Minibinder variants against an N-acetyltransferase domain-containing protein

Target sequence: MVRLERLRPDHADALLAFERENRAYFARTVPDRGDTFFTPDGFAARLRSLLTEQGLGVCHFHVLIDDEDRLIGRVNLMDVEDGSAELGYRVGESAAGKGVATAAVGAMCELAARAYGLSALTAITTLDNLASRTVLERNAFTPTGELTVDSRPGIAYRRAL

Starting binder sequence: SKRAEKRRKGREKTIFKELKRKFIVLEHDLKEQIKRSGGKRSSALKSELSRLEKSFRELKKLYEAGRKIPESLKNKAFASYEKQAKKNEAALQ

Modelled complex:
């Protein structure tokens, strides 16, 4: 069983450790965040910026916690505007392939409607990221068109809430 | 060429959203500093905030009109916002 926790300052150590542990794994499918992000000072500055963005309601950031209280992922709503936001998520390598991402995105859709009053979510991924596309489609997201993502062919999705 | 224009518009949307997120954080941080300051310091901070707001309004106006934002303007904004972010970080921590 997994749960979403809204991003808090006390997540700092666990989140940095999670990002460091999974750095190479995530770089297989998305651009690396760069060395500065993974330094204590660089991460602290980034975390403060994220907390400010979410306090202003322009984004909503969450960590994914498992039943052993381990931080195993991130699930975020970005660029809140006109009742809509862009969903992004990542699940650590140790939790991959276990239905965790599907459950986490489902929980995020429910939270987005109930806690944040959103009427729709969007998402983008590369065309060849079959795992992400499966997660989105299982959560009732439907394709809305193709685009370029990080210089690669990509696809956009939308779900009404 | 339609494919190239679609890629350009997609890149501009991504860049603009990044600049907007940076601007929103900077604006908030400057306003917080102004609340905690007085006298000459407050006036200087208000001047910094005013310049930031004017710069972002120009970017926003071009973007919302569907016009190409000049690369020099994008680069200037990124450099300016990074400089302000370093100032704000020092002042707030």
């Amino acid at each position: 069983m997994v749960r979403l926790e809204r991003l808090r300052p006390d997540h700092a150590d666990a989140l940095l450790a999670f990002e460091r542990e999974n750095r190479a794994y995530f770089a297989r499918t998305v651009p690396d965040r760069g060395d500065t992000f993974f330094t204590p000072d660089g991460f602290a500055a980034r975390l403060r910026s994220l907390l400010t963005e979410q306090g202003l309601g322009v984004c909503h950031f969450h960590v994914l916690i498992d039943d052993e209280d381990r931080l195993i992922g991130r699930v975020n709503l970005m660029d809140v505007e006109d009742g809509s936001a862009e969903l992004g998520y990542r699940v650590g390598e140790s939790a991959a392939g276990k239905g965790v991402a599907t459950a986490a995105v489902g929980a995020m859709c429910e939270l987005a409607a109930r806690a944040y009053g959103l009427s729709a979510l969007t998402a983008i991924t590369t065309l060849d990221n079959l795992a992400s596309r499966t997660v989105l489609e299982r959560n009732a997201f439907t394709p809305t068109g193709e685009l370029t993502v990080d210089s690669r062919p990509g696809i956009a999705y939308r779900r009404a809430l | 060429s339609k494919r190239a224009e679609k890629r350009r518009k997609g890149r501009e949307k991504t860049i603009f959203k990044e600049l907007k997120r940076k601007f929103i954080v900077l604006e908030h941080d400057l306003k917080e500093q102004i609340k905690r300051s007085g006298g000459k310091r407050s006036s200087a901070l208000k001047s910094e905030l005013s310049r930031l707001e004017k710069s972002f309004r120009e970017l926003k106006k071009l973007y919302e009109a569907g016009r190409k934002i000049p690369e020099s303007l994008k680069n200037k904004a990124f450099a300016s916002y990074e400089k302000q972010a370093k100032k704000n970080e020092a002042a707030l921590q």

All structures and outcomes here are computed predictions of the interface, not laboratory measurements.

1. R21E reverses a charge in binder helix 1, where Arg21 rests against target Glu53 and forms a salt bridge with target Asp79. Once R21E is made, the binder is predicted to grip the target far more loosely than the starting design, which remains the incumbent. The variant cannot be placed reliably. A carboxylate is probably repelled by the two acidic target residues.

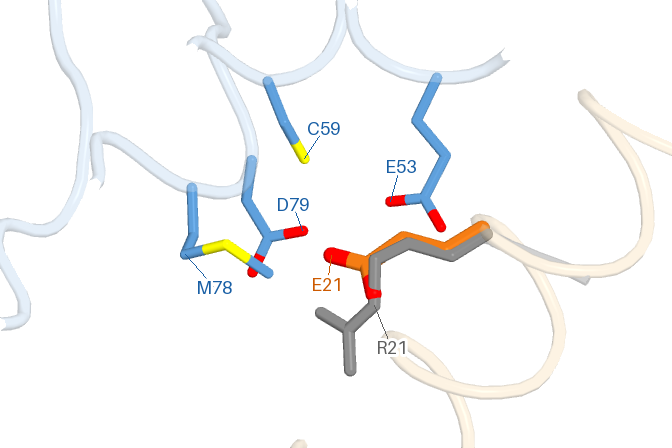
R21E overlaid on the earlier design's pose, with the old side chain gray, the new one orange, and target Glu53, Cys59, Met78 and Asp79 blue. Throughout, dashed lines are the polar contacts of just the one model drawn; a bond that most other predictions lack is treated as absent in the text.

2. V25D puts an acid in place of binder Val25, a helix 1 residue lying against target Thr52 and Glu53. Predicted affinity is greatly diminished versus the incumbent, and Val25 stays. No dependable binding geometry emerges, likely because a charge is costly to bury, especially beside a glutamate.

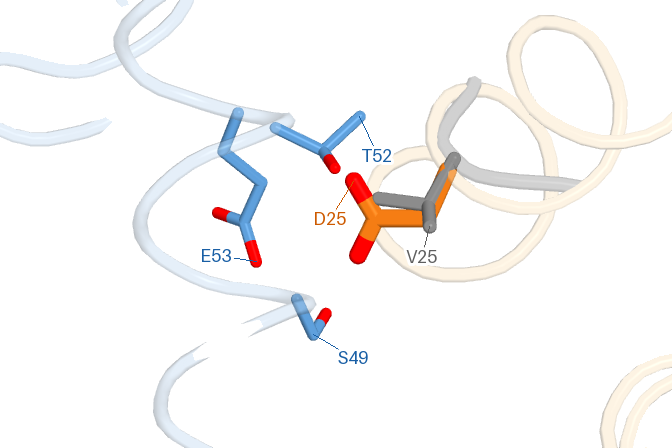
V25D overlaid on the earlier design's pose, with target Ser49, Thr52 and Glu53.

3. R21S shortens binder Arg21, the partner of target Glu53 and Asp79, to a small polar residue. The R21S form is predicted to perform on a par with the incumbent and is not kept. The binder shifts, and Ser21 hydrogen-bonds to target Arg46 and Glu53. Binder Lys13 gains a salt bridge to target Glu86 and binder Thr14 hydrogen-bonds to target Asp150, while binder Glu89 leaves target Ala45. The new polar contacts may offset the lost salt bridge.

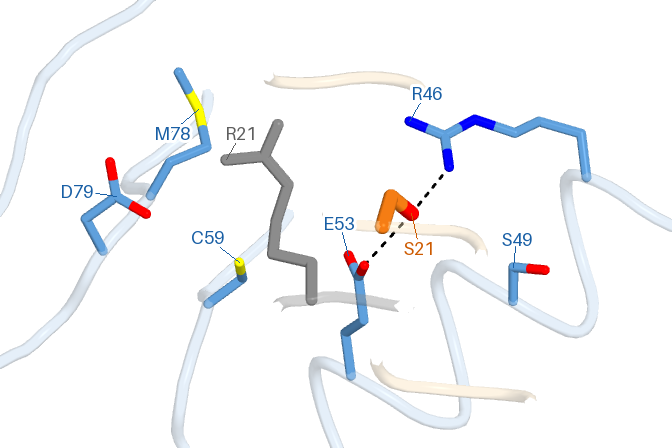
R21S, with target Arg46, Glu53, Met78 and Asp79 among the residues drawn.

4. R7D reverses the charge of binder Arg7, which only grazes target Thr148 from helix 1. Following R7D, the modelled complex is more stable, and this variant becomes the incumbent. Asp7 itself just brushes target Glu146, while binder Arg21 gains a salt bridge to target Glu53, meets target Cys59 and nears the like-charged target Arg46. The local contacts do not readily explain the gain.

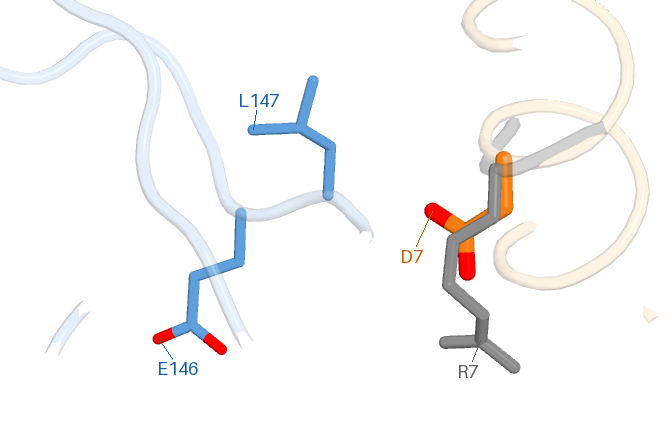
R7D, with the old binder overlaid on the new pose beside target Glu146 and Leu147.

5. L92Q places a polar amide in binder helix 3, where Leu92 leans on target Arg48. With L92Q made, the binder is expected to hold the target about as tightly as the incumbent does, and Leu92 stays. Gln92 scarcely reaches Arg48, and binder Arg21 loses its recently gained contacts. These interactions seem to contribute little on balance.

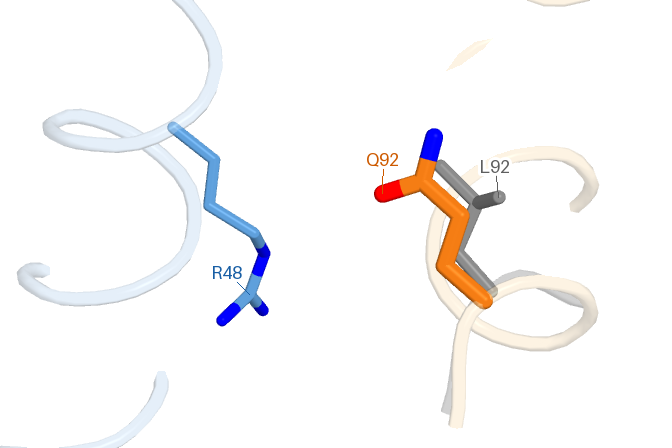
L92Q beside target Arg48.

6. G10F adds an aromatic ring to binder helix 1 at Gly10, which has no consistent target contact. Predicted affinity is greatly improved, and the new incumbent carries R7D and G10F. Phe10 settles against target Ile124 and Leu147. Binder Asp7 now lies against target Thr148 and hydrogen-bonds to its backbone, binder Arg3 meets target Glu146, and binder Arg21 leaves target Cys59. The ring probably covers a hydrophobic patch on the target's strands and seats this end of the helix.

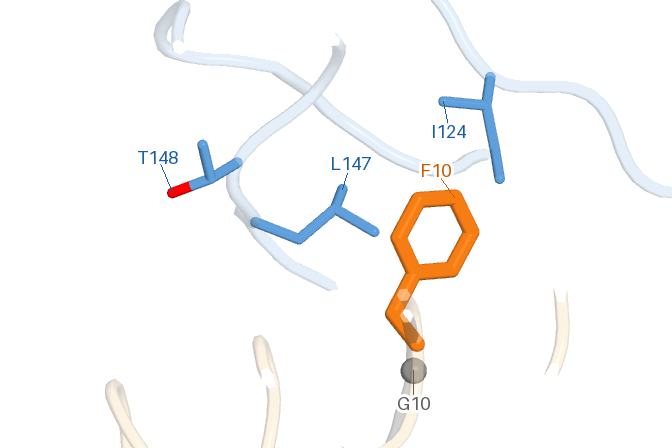
G10F with target Ile124, Leu147 and Thr148.

7. D7F replaces binder Asp7, which sits against target Thr148 and hydrogen-bonds to its backbone and side chain. The D7F form is predicted to perform far worse than the incumbent and is dropped. Its placement on the target is uncertain. A phenyl ring cannot reproduce those hydrogen bonds and may be too bulky here.

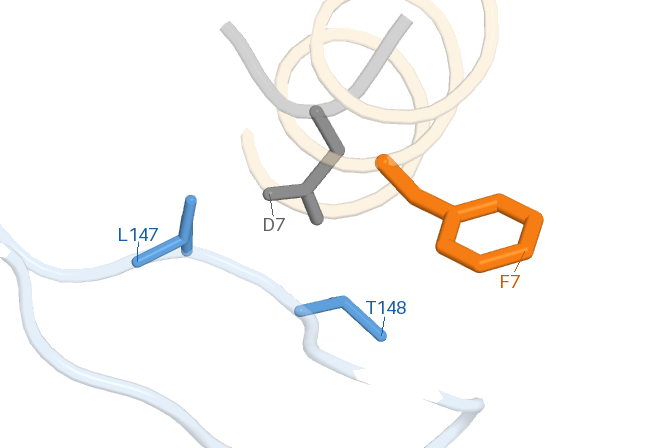
D7F with target Leu147 and Thr148.

8. K17H changes binder Lys17 in helix 1, which contacts target Asp79 and forms a salt bridge with target Glu81. Following K17H, the complex is computed to be about equally stable, so the incumbent stands. His17 keeps the Asp79 contact without the salt bridge, suggesting that this ion pair adds little.

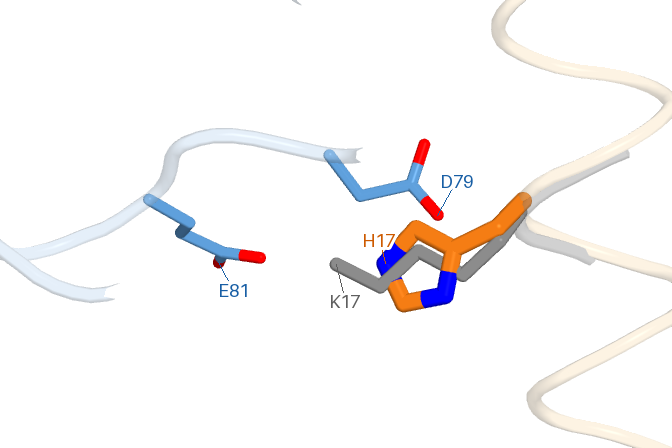
K17H with target Asp79 and Glu81.

9. D7R restores the starting arginine in place of binder Asp7, the hydrogen-bonding partner of target Thr148. Once D7R is made, the predicted grip is far looser than the incumbent's, and Asp7 stays. Arg7 hardly touches Thr148, and binder Arg3 parts from target Glu146. Arginine's long side chain donates hydrogen bonds, so it probably cannot stand in for a short acceptor.

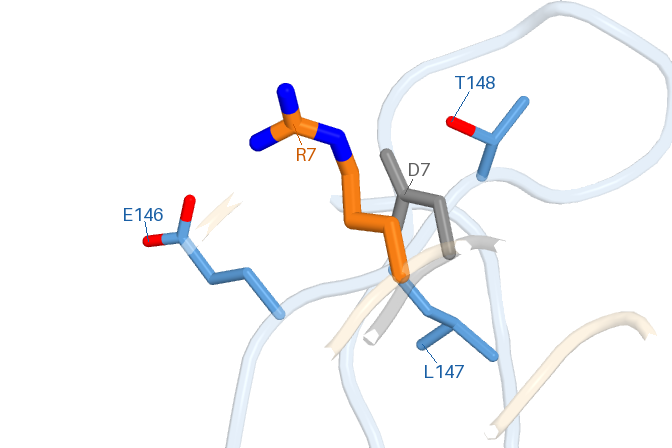
D7R with target Glu146, Leu147 and Thr148.

10. F10T exchanges binder Phe10, which covers target Ile124 and Leu147, for a smaller, more polar residue. Computed affinity is diminished versus the incumbent, which keeps Phe10. Thr10 only skims Leu147. Packing is also lost between binder Arg3, Asp7 and Val25 and target Glu146, Thr148 and Ser49, respectively. Threonine appears too small to cover the hydrophobic patch.

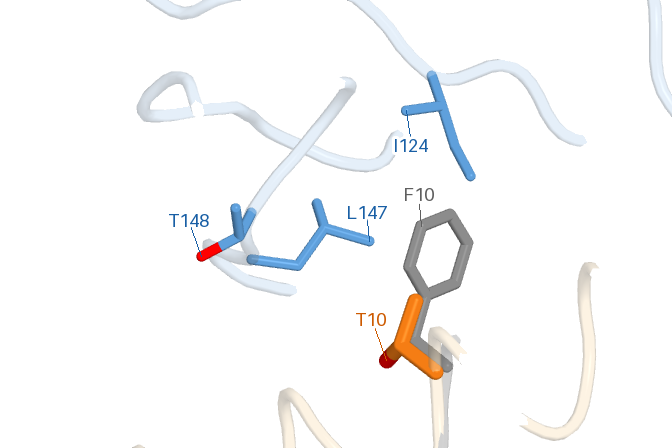
F10T with target Ile124, Leu147 and Thr148.

11. A65G removes the methyl group of binder Ala65, a helix 2 residue with no lasting target contact. The A65G form is expected to perform on a par with the incumbent and is not carried forward. Gly65 also stays clear of the target. Glycine often destabilizes helices, but no such cost is apparent here.

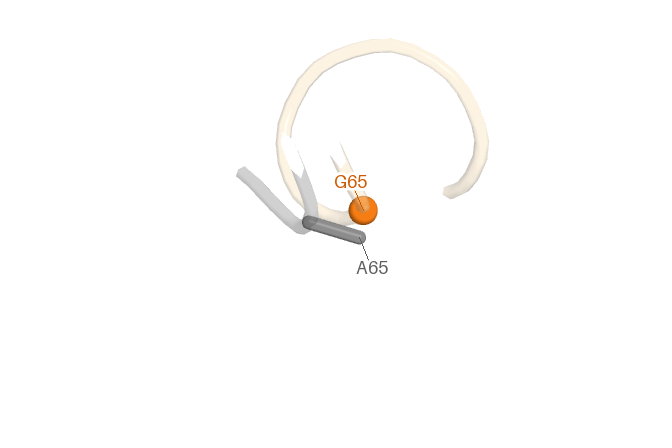
A65G, with no target residue near enough to draw.

12. K20R preserves the charge of binder Lys20 in helix 1, which has no regular target partner in the incumbent. Following K20R, the modelled complex is about as stable as before, and Lys20 stays. Arg20 makes only glancing contact with target Val58, probably too little to matter.

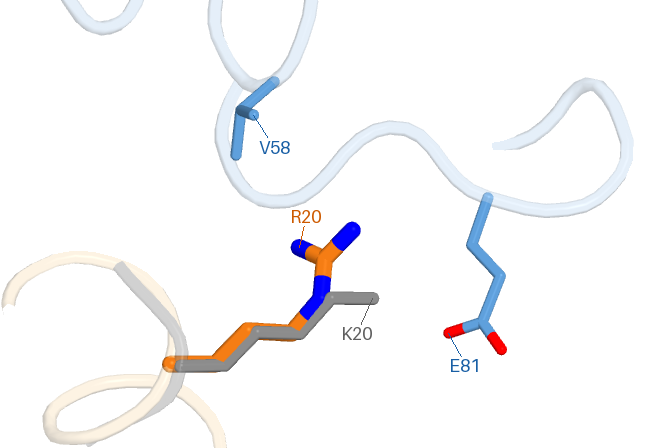
K20R with target Val58 and Glu81.

13. D7L swaps binder Asp7, hydrogen-bonded to target Thr148, for a nonpolar residue of similar shape. With D7L made, the binder is predicted to hold the target far more loosely than the incumbent does, and the mutation is discarded. The variant has no convincing placement. Since leucine, phenylalanine and arginine all fare poorly, the likely common cause is loss of the carboxylate's hydrogen bonds.

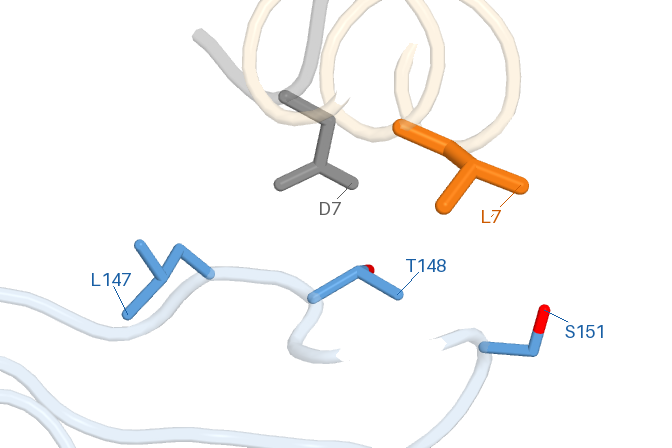
D7L with target Leu147, Thr148 and Ser151.

14. R21L puts a hydrophobic residue at binder Arg21, which now lies along target Glu53, Met78 and Asp79 and forms a salt bridge with the last. Predicted affinity is sharply diminished versus the incumbent, so Arg21 stays. Leu21 contacts target Val58 instead, and binder Val25 loses target Ser49. Given that serine was tolerated in the starting design, this site seems to favor a hydrogen-bond donor, which neither leucine nor charged glutamate supplies.

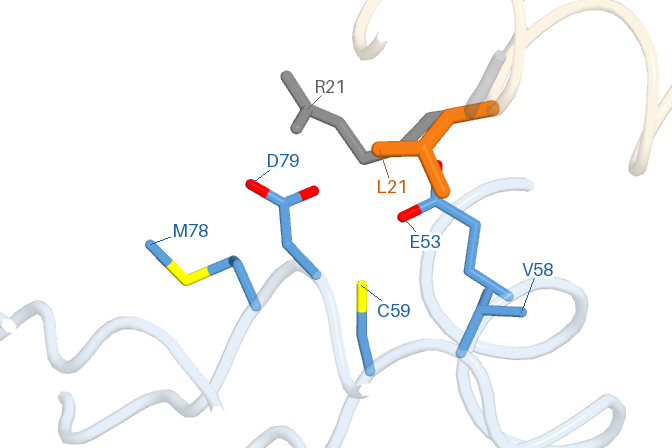
R21L with target Glu53, Val58, Cys59, Met78 and Asp79.

15. I24L moves the side-chain branch of binder Ile24, which touches target Val58 from helix 1. The I24L form is predicted to perform better than the incumbent and replaces it. Leu24 still meets Val58, and binder Leu92 picks up packing against target Arg48. Leucine may fit more comfortably or favor the helix more, though the contacts do not settle the reason.

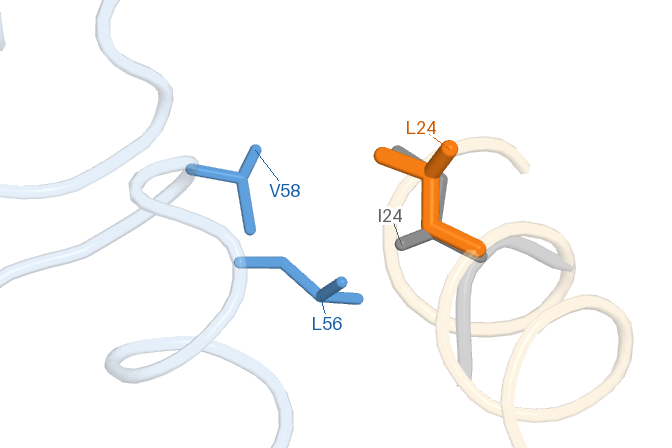
I24L with target Leu56 and Val58.

The best design overall carries R7D, G10F and I24L, and is predicted to bind far better than the start.

Final binder sequence: SKRAEKDRKFREKTIFKELKRKFLVLEHDLKEQIKRSGGKRSSALKSELSRLEKSFRELKKLYEAGRKIPESLKNKAFASYEKQAKKNEAALQ

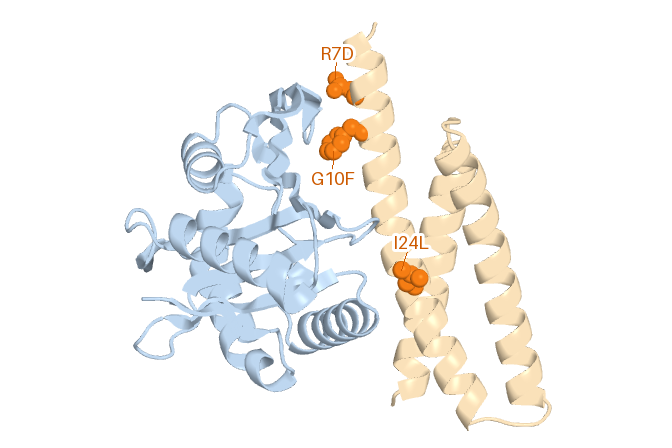
The whole final complex, with the target pale blue, the binder pale orange and the side chains that differ from the start as orange spheres.

The predictions favor a binder whose first helix spans two regions of this target. At the target's strands, they favor a short hydrogen-bond acceptor at binder position 7, aspartate for target Thr148, and a large hydrophobic side chain at position 10, phenylalanine for target Ile124 and Leu147. Farther along, binder position 21 suits a polar donor facing the acidic target Glu53 and Asp79: arginine, or serine in a shifted pose. Beside it, nonpolar binder residues do well, with Leu24 on target Val58 and Val25 on target Thr52 and Glu53.

Binder Arg3, Lys6, His28 and Glu89 also contact the target in the final model, but their importance is untested. Binder positions 17, 20, 65 and 92 each tolerate the one mutation tried. The changes to avoid in the binder, by these predictions, are an acid at 21 or 25, leucine at 21, a hydrophobic residue or arginine at 7, and a small residue at 10.